Interviewer: A glycine in a strand of our target, a putative restriction endonuclease domain-containing protein, leaves its backbone open to a nanobody. The target sequence is: MVANRLRQASGAHLADGGHAAYQGLTVIHHRKAWTPDLVIAPRDLDELSDEEDLGVDASGVAAVFEVVSPGREARSRDRERKRRAYARAGIPLYVMIDDFDGEGTVSVLTSPNPDKAVYADDHRVPYGSDAVVPDGPAKGFAIGEAITKP

The nanobody starts as: QVQLQESGGGLVQPGGSLRLSCAASGDTSNILAVGWYRQAPGHQRELVAVKFSGGYTKYTESVKGRFTISRDNARKMVYLQMNSLKPEDTAVYYCNALVRLSRSPEFPPADYWGQGTQVTVSS

Predicted structure:
């Protein structure tokens, strides 16, 4: 499953740094909340809370990842809302792994413009080729066939 | 449901200190953030401090270095330590909790508010 492979690979890539990959972490901006499939944020967040759900301010988030797979095809408007929301929140990196964009596309979105709610850079890579995170705590992380395969 | 009850407000001289307390009860297992807001007469309610369950803490600029939010999970308490108080800090202070009601995107998190406690800074 793409999401599980993504979590395992990102965890390995981040093992020696001050950031970790989280599933189930809620990103909060202007009293709205999202729970992306994966969030990259500072290590050891859970040391500060006993709550089942962890919430962080969007300003503490280095990256968000969303995986669009079978059974989610009708949510295209939600994908656009999330893209705009993450850009508005100033999240430096948004990666979308989308089975339904062509025959599968990884979109690496960077350079957020909060005022316009857009990412200025959209690097699109078809499944099978490596989509490489260009900057930030996850720089060099590659999303290739090992992650995107059926 | 979450219920919040504030205490610790009162009258204090400029330069003084107060500690506000907020007791949380009910279903506290899905609290994403706790915070303090304030409202002075003729003004909109404004953020003072927020502590996210993931550890991040945010303060409005005018209180940085003077106010400290903290949380005691075992006692289900949220505190606001207010030092070096100024007349412009005079307001009703409200405890707030942001609570996840559902993981479904159709149900945004809900805010819960206390009744407020008055803080008056006057010579």

How do they meet?

Designer: Every structure and outcome here is computed, and none is measured. Numbering runs sequentially along each chain, not by an antibody scheme. That glycine, target Gly55, hydrogen-bonds with Ser53 and Gly54 in the binder's CDR2. Binder Leu32 in CDR1 and Phe52 in CDR2 rest against target Ile28, while CDR3 supplies salt bridges.

Interviewer: The first round changes the binder with I31F, L32F and R100S. What happens?

Designer: The predicted effect is strongly negative, and no reliable pose emerges. Ile31 only grazes the target, but Leu32 sits against target Thr26 and Ile28, and Arg100 in CDR3 bonds to target Thr26, Thr35 and Asp53. Serine lacks arginine's reach and charge, though no single substitution can be blamed.

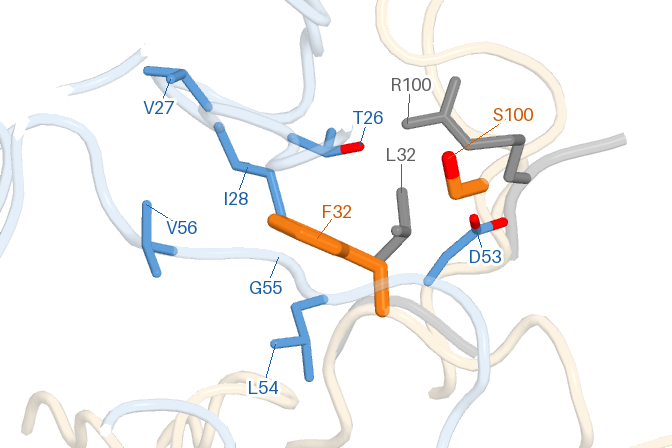
L32F and R100S are laid onto the earlier pose, with old side chains gray, new ones orange, and target residues including Thr26, Ile28 and Asp53 blue. Here and below, any dashes link polar atoms that lie close in one sampled model; only those that persist from model to model count as bonds in the text.

Interviewer: What about S53V, R100Y and P105A?

Designer: They are predicted to diminish binding greatly, leaving the placement uncertain. Valine lacks the hydroxyl that Ser53 offers the target backbone, and tyrosine cannot replace Arg100's salt bridge to target Asp53. Either could matter, while Pro105 in CDR3 has little contact to lose.

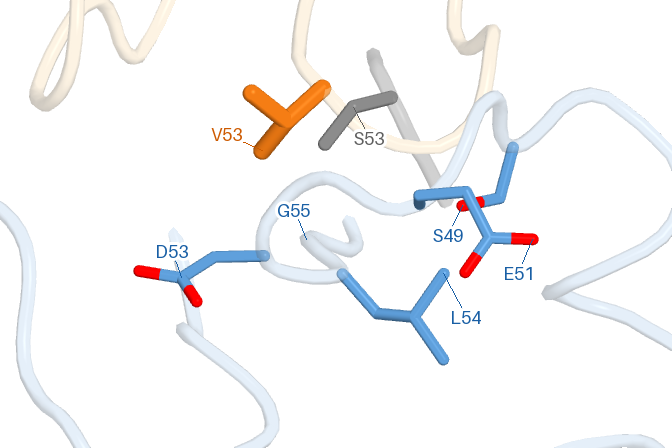
S53V is shown near target Glu51, Asp53 and Gly55.

Interviewer: And G54P alone?

Designer: Its predicted effect is strongly negative, with no dependable pose. Gly54 bonds backbone to backbone with target Gly55. Proline has no amide hydrogen and restricts the loop's shape, so it probably disrupts that pairing.

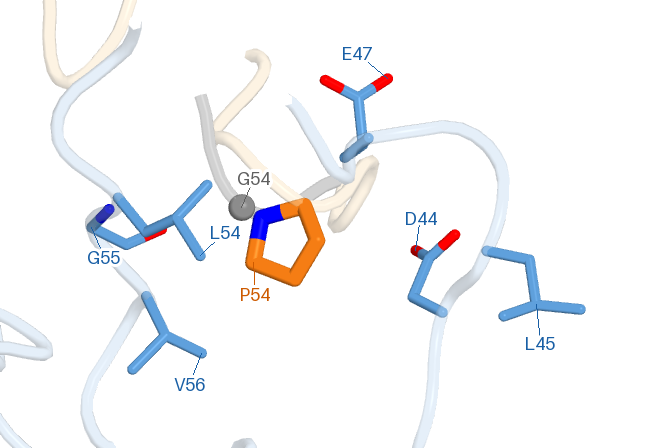
G54P is shown beside target Leu45, Leu54 and Gly55.

Interviewer: How do L32Y and D111Y fare?

Designer: Predicted binding diminishes sharply, so the starting design remains the running best. With no trustworthy pose, I can only infer that Tyr32 crowds target Thr26 and Ile28, or that CDR3 misses Asp111's salt bridge to target Arg31.

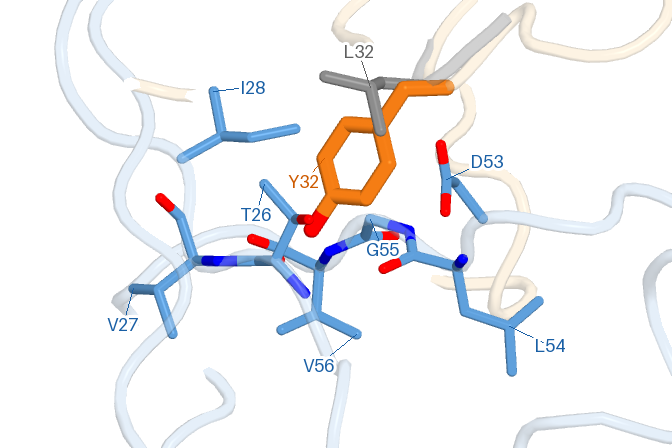
L32Y is laid onto the earlier pose near target Thr26 and Ile28.

Interviewer: Next are N30G and Y56F.

Designer: These are predicted to boost binding, and both enter the running best. In CDR2, Tyr56 lies against target Asp57 and hydrogen-bonds to Ser59. Phe56 instead settles among target Pro42, Leu45, Val56 and Gly60, a largely nonpolar patch that plausibly suits a ring without a hydroxyl. Position 30 in CDR1 stays peripheral, but its contribution cannot be separated.

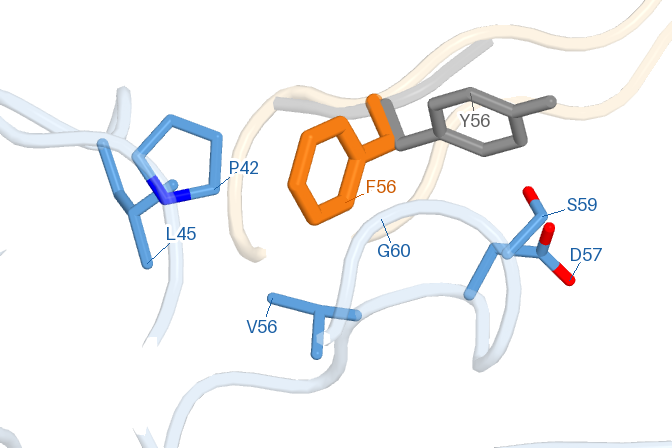
Y56F is shown among target Pro42, Leu45, Val56 and Ser59.

Interviewer: What does K51R do?

Designer: The predicted effect is neutral, so Lys51 stays. This CDR2 position trades contact with target Leu48 for a salt bridge to target Asp46. A new charge pair need not bring a net gain.

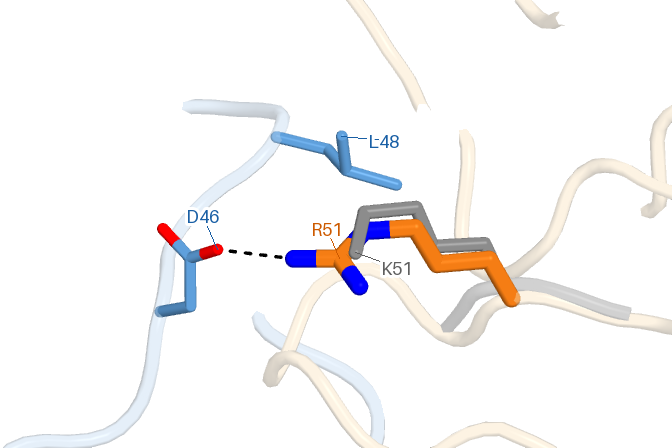
K51R is shown with target Asp46 and Leu48.

Interviewer: And S29E, G54R and K58L together?

Designer: They are predicted to diminish binding greatly, and the pose is unresolved. Ser29 in CDR1 merely brushes target Glu51. Arginine may not fit where Gly54 meets the backbone of target Asp46 and Gly55, and leucine cannot keep the salt bridge from CDR2's Lys58 to target Asp57.

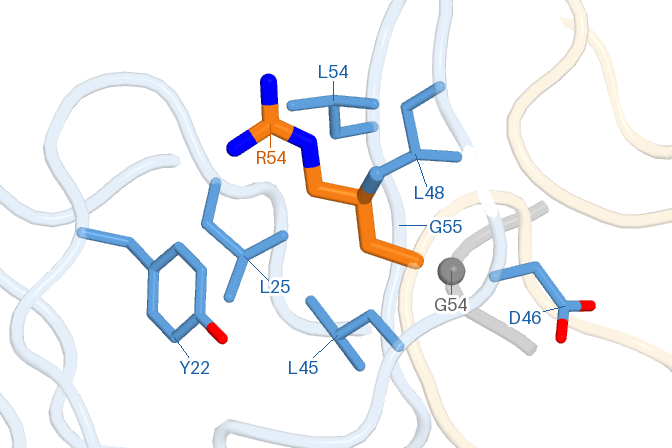
G54R is shown near target Leu45, Asp46 and Gly55.

Interviewer: What comes of L32N, S53A and R100L?

Designer: A strongly negative predicted effect, again without a credible pose. The substitutions put a polar group by target Ile28, remove a hydroxyl by target Gly55 and erase the charge facing target Asp53. Any of these could contribute.

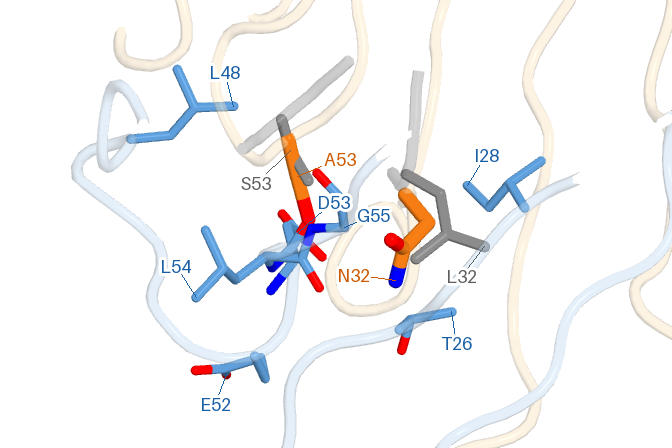
L32N and S53A are shown with target Thr26, Ile28 and Gly55.

Interviewer: What about L32D by itself?

Designer: That alone is predicted to diminish binding severely, with no settled placement. Leucine covers target Thr26 and Ile28, and burying a charge against that surface is probably costly.

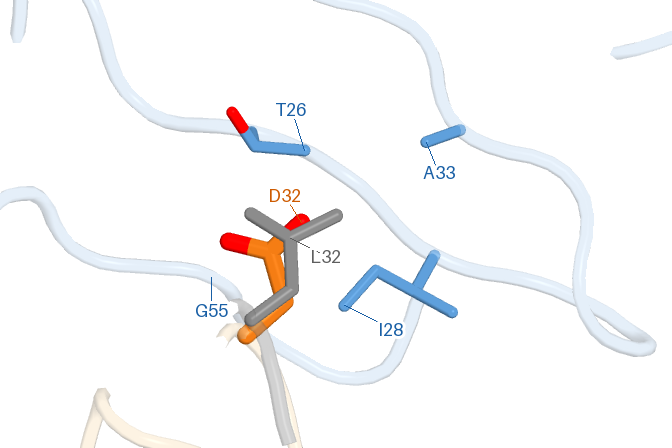
L32D is shown beside target Thr26 and Ile28.

Interviewer: And S53G?

Designer: The predicted effect is positive, making this the running best. Gly53 keeps the backbone pairing with target Gly55, and the pose shifts. Binder Leu32 leaves target Ile28 and gains a backbone bond to Gly55, while the binder's framework Arg71 meets target Leu54. Some hydrogen bonds disappear, but glycine's flexibility may allow a better overall fit.

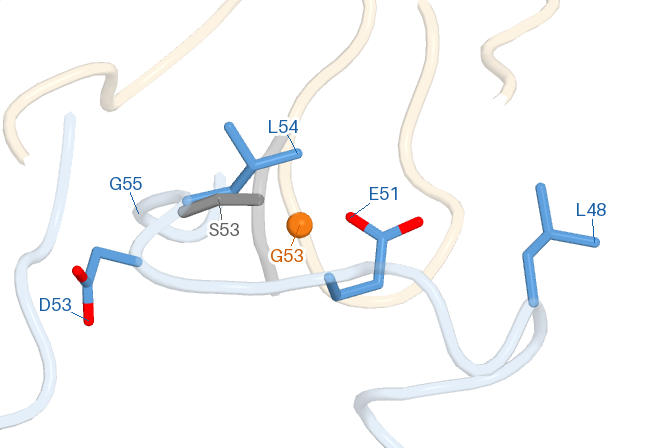
S53G is shown near target Leu48, Leu54 and Gly55.

Interviewer: The next round pairs G53S with F56Y.

Designer: Its predicted effect is negative, so neither is kept. The pose shifts, undoing those new Leu32 and Arg71 contacts. Tyr56 gives up the phenylalanine's contact with target Gly60 and bonds to target Ser59. Both restored hydroxyls appear to find partners, yet that does not make a better design.

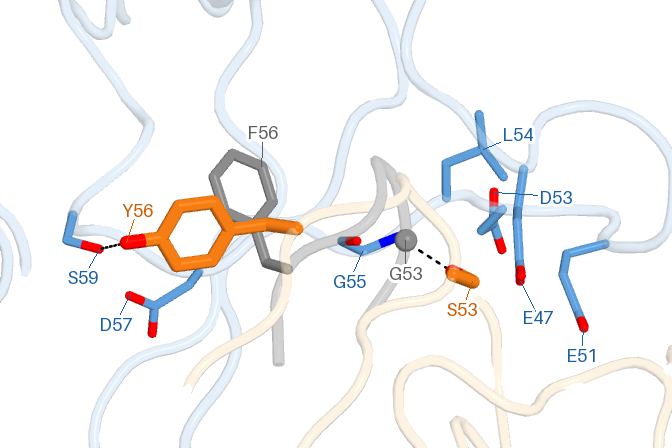
G53S and F56Y are shown with target Gly55, Asp57 and Ser59.

Interviewer: How about F52N and R100Y?

Designer: Predicted binding diminishes greatly. Phe52 covers target Ile28, Val56 and Asp57, whereas asparagine hardly reaches them. Tyr100 touches target Thr26 without arginine's hydrogen bond, and binder Lys58 loses its salt bridge. The missing ring at 52 is a plausible cause, though it is not isolated.

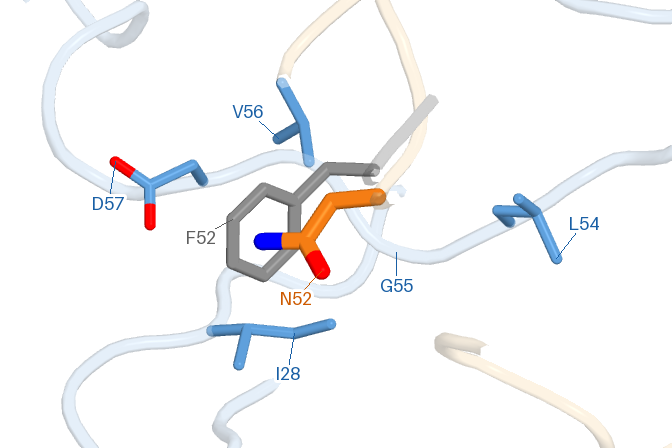
F52N is shown beside target Ile28, Val56 and Asp57.

Interviewer: And F52L, G54L and F56L?

Designer: The predicted effect is strongly negative, with no reliable pose. Leucine is hydrophobic, but it may not reproduce the fit of Phe52 on target Ile28 or Phe56 by target Gly60. It also adds bulk where Gly54 now bonds to target Leu45's backbone.

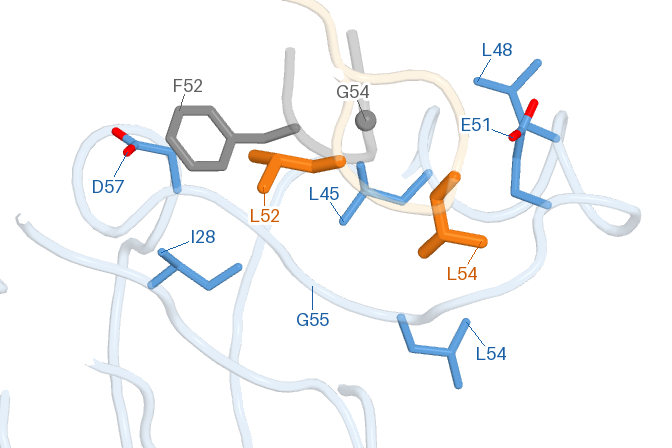
F52L and G54L are shown near target Ile28, Leu45 and Gly55.

Interviewer: What happens with G53S, S104D and P108D?

Designer: They are predicted to boost binding, and all join the running best. In CDR3, Asp108 forms a salt bridge to target Lys32 where proline has no steady contact, while position 104 has none before or after. The pose shifts, and Ser53 touches target Leu48 and bonds to the backbone of target Asp53 and Gly55. Since glycine beats serine in the earlier single substitution, the aspartates may supply the gain, but that is an inference.

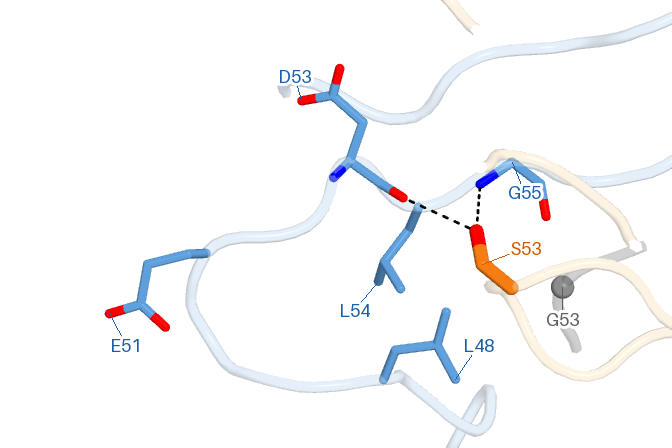
G53S is shown with target Leu48, Asp53 and Gly55.

Interviewer: Then I31Y, F56Y and D111S?

Designer: The predicted effect is negative. Position 31 still only skims target Asp53. Tyr56 leaves the nonpolar patch for target Asp57 and Ser59, and Ser111 loses the salt bridge to target Arg31. Either loss could explain it.

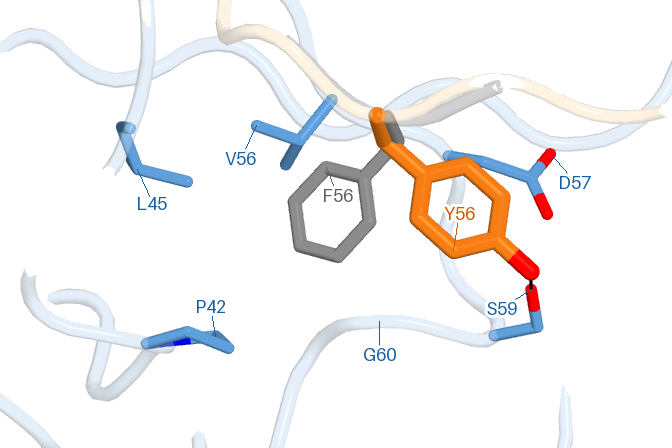
F56Y is shown among target Pro42, Leu45, Asp57 and Ser59.

Interviewer: What does T57I change?

Designer: Predicted binding is essentially unchanged, and Thr57 stays. Neither side chain at this CDR2 position steadily touches the target. Binder Lys51 gains a salt bridge to target Asp46 without evident benefit.

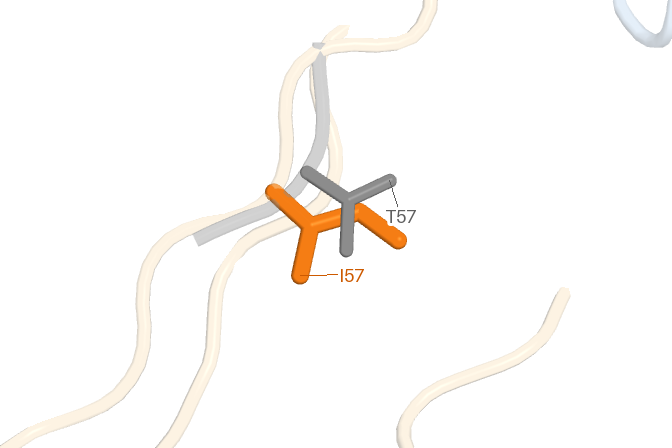
T57I is shown with no target residue close enough to draw.

Interviewer: And F52L with D111K?

Designer: The pair is predicted to diminish binding greatly, and the nanobody sits differently. Leu52 meets target Leu25 instead of the surface around Ile28, while Lys111 pairs with target Glu52. Repulsion from target Arg31, loss of the ring, or both may drive the move.

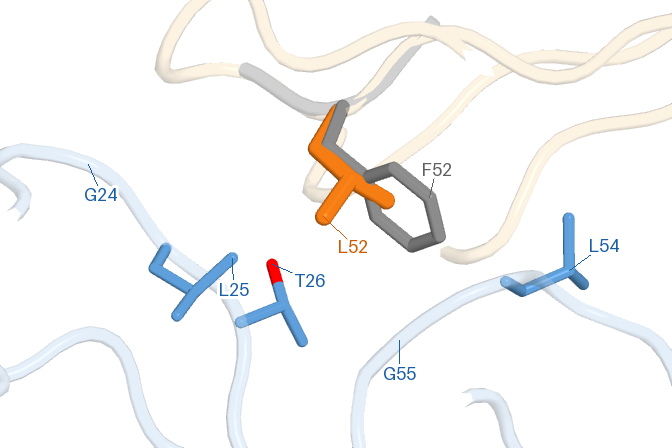
F52L is shown near target Leu25 and Thr26, with the old binder laid onto the new pose.

Interviewer: What about L32F alone?

Designer: Its predicted effect is strongly negative. Leucine touches target Thr26, Ile28 and Asp53, while phenylalanine keeps only Ile28. Binder Phe56 also loses target Pro42, Leu45 and Val56, suggesting that extra bulk here disturbs CDR2's fit.

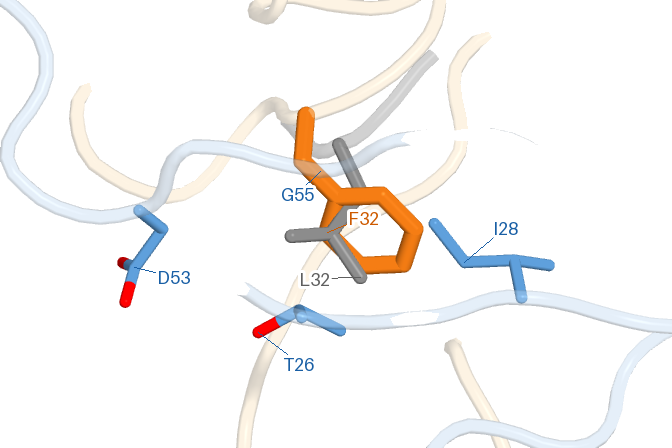
L32F is shown beside target Thr26, Ile28 and Asp53.

Interviewer: Which design comes out best overall?

Designer: The one carrying N30G, Y56F, S104D and P108D, with serine back at 53. Its interface is confidently modelled, and its predicted binding is far better than the start's. Its sequence is: QVQLQESGGGLVQPGGSLRLSCAASGDTSGILAVGWYRQAPGHQRELVAVKFSGGFTKYTESVKGRFTISRDNARKMVYLQMNSLKPEDTAVYYCNALVRLSRDPEFDPADYWGQGTQVTVSS

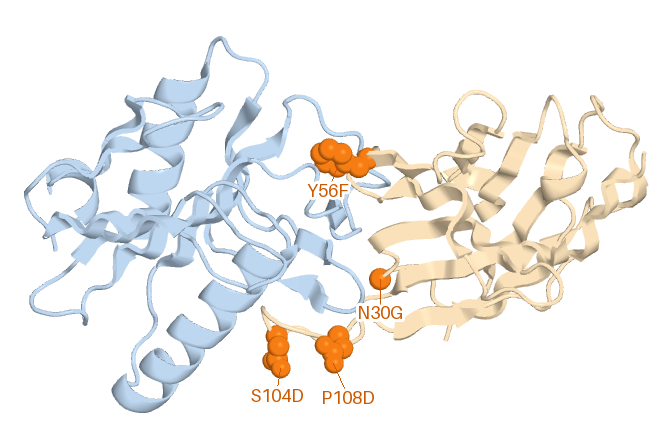
The final complex shows the target in pale blue, the binder in pale orange, and side chains that differ from the start as orange spheres.

Interviewer: So what does this target want from a binder?

Designer: The predictions favor a CDR2 that hugs the backbone at target Gly55, with serine or glycine at binder position 53 and glycine at 54. Around it they favor well-fitting hydrophobic side chains: Leu32 and Phe52 over target Ile28, and Phe56 by target Pro42 and Leu45. The favored charges are binder Lys58, Arg100, Asp108 and Asp111, facing target Asp57, Asp53, Lys32 and Arg31 respectively. Support for those charges and both phenylalanines comes only from combined substitutions. The clearest things to avoid are proline at 54 and either aspartate or an aromatic ring at 32.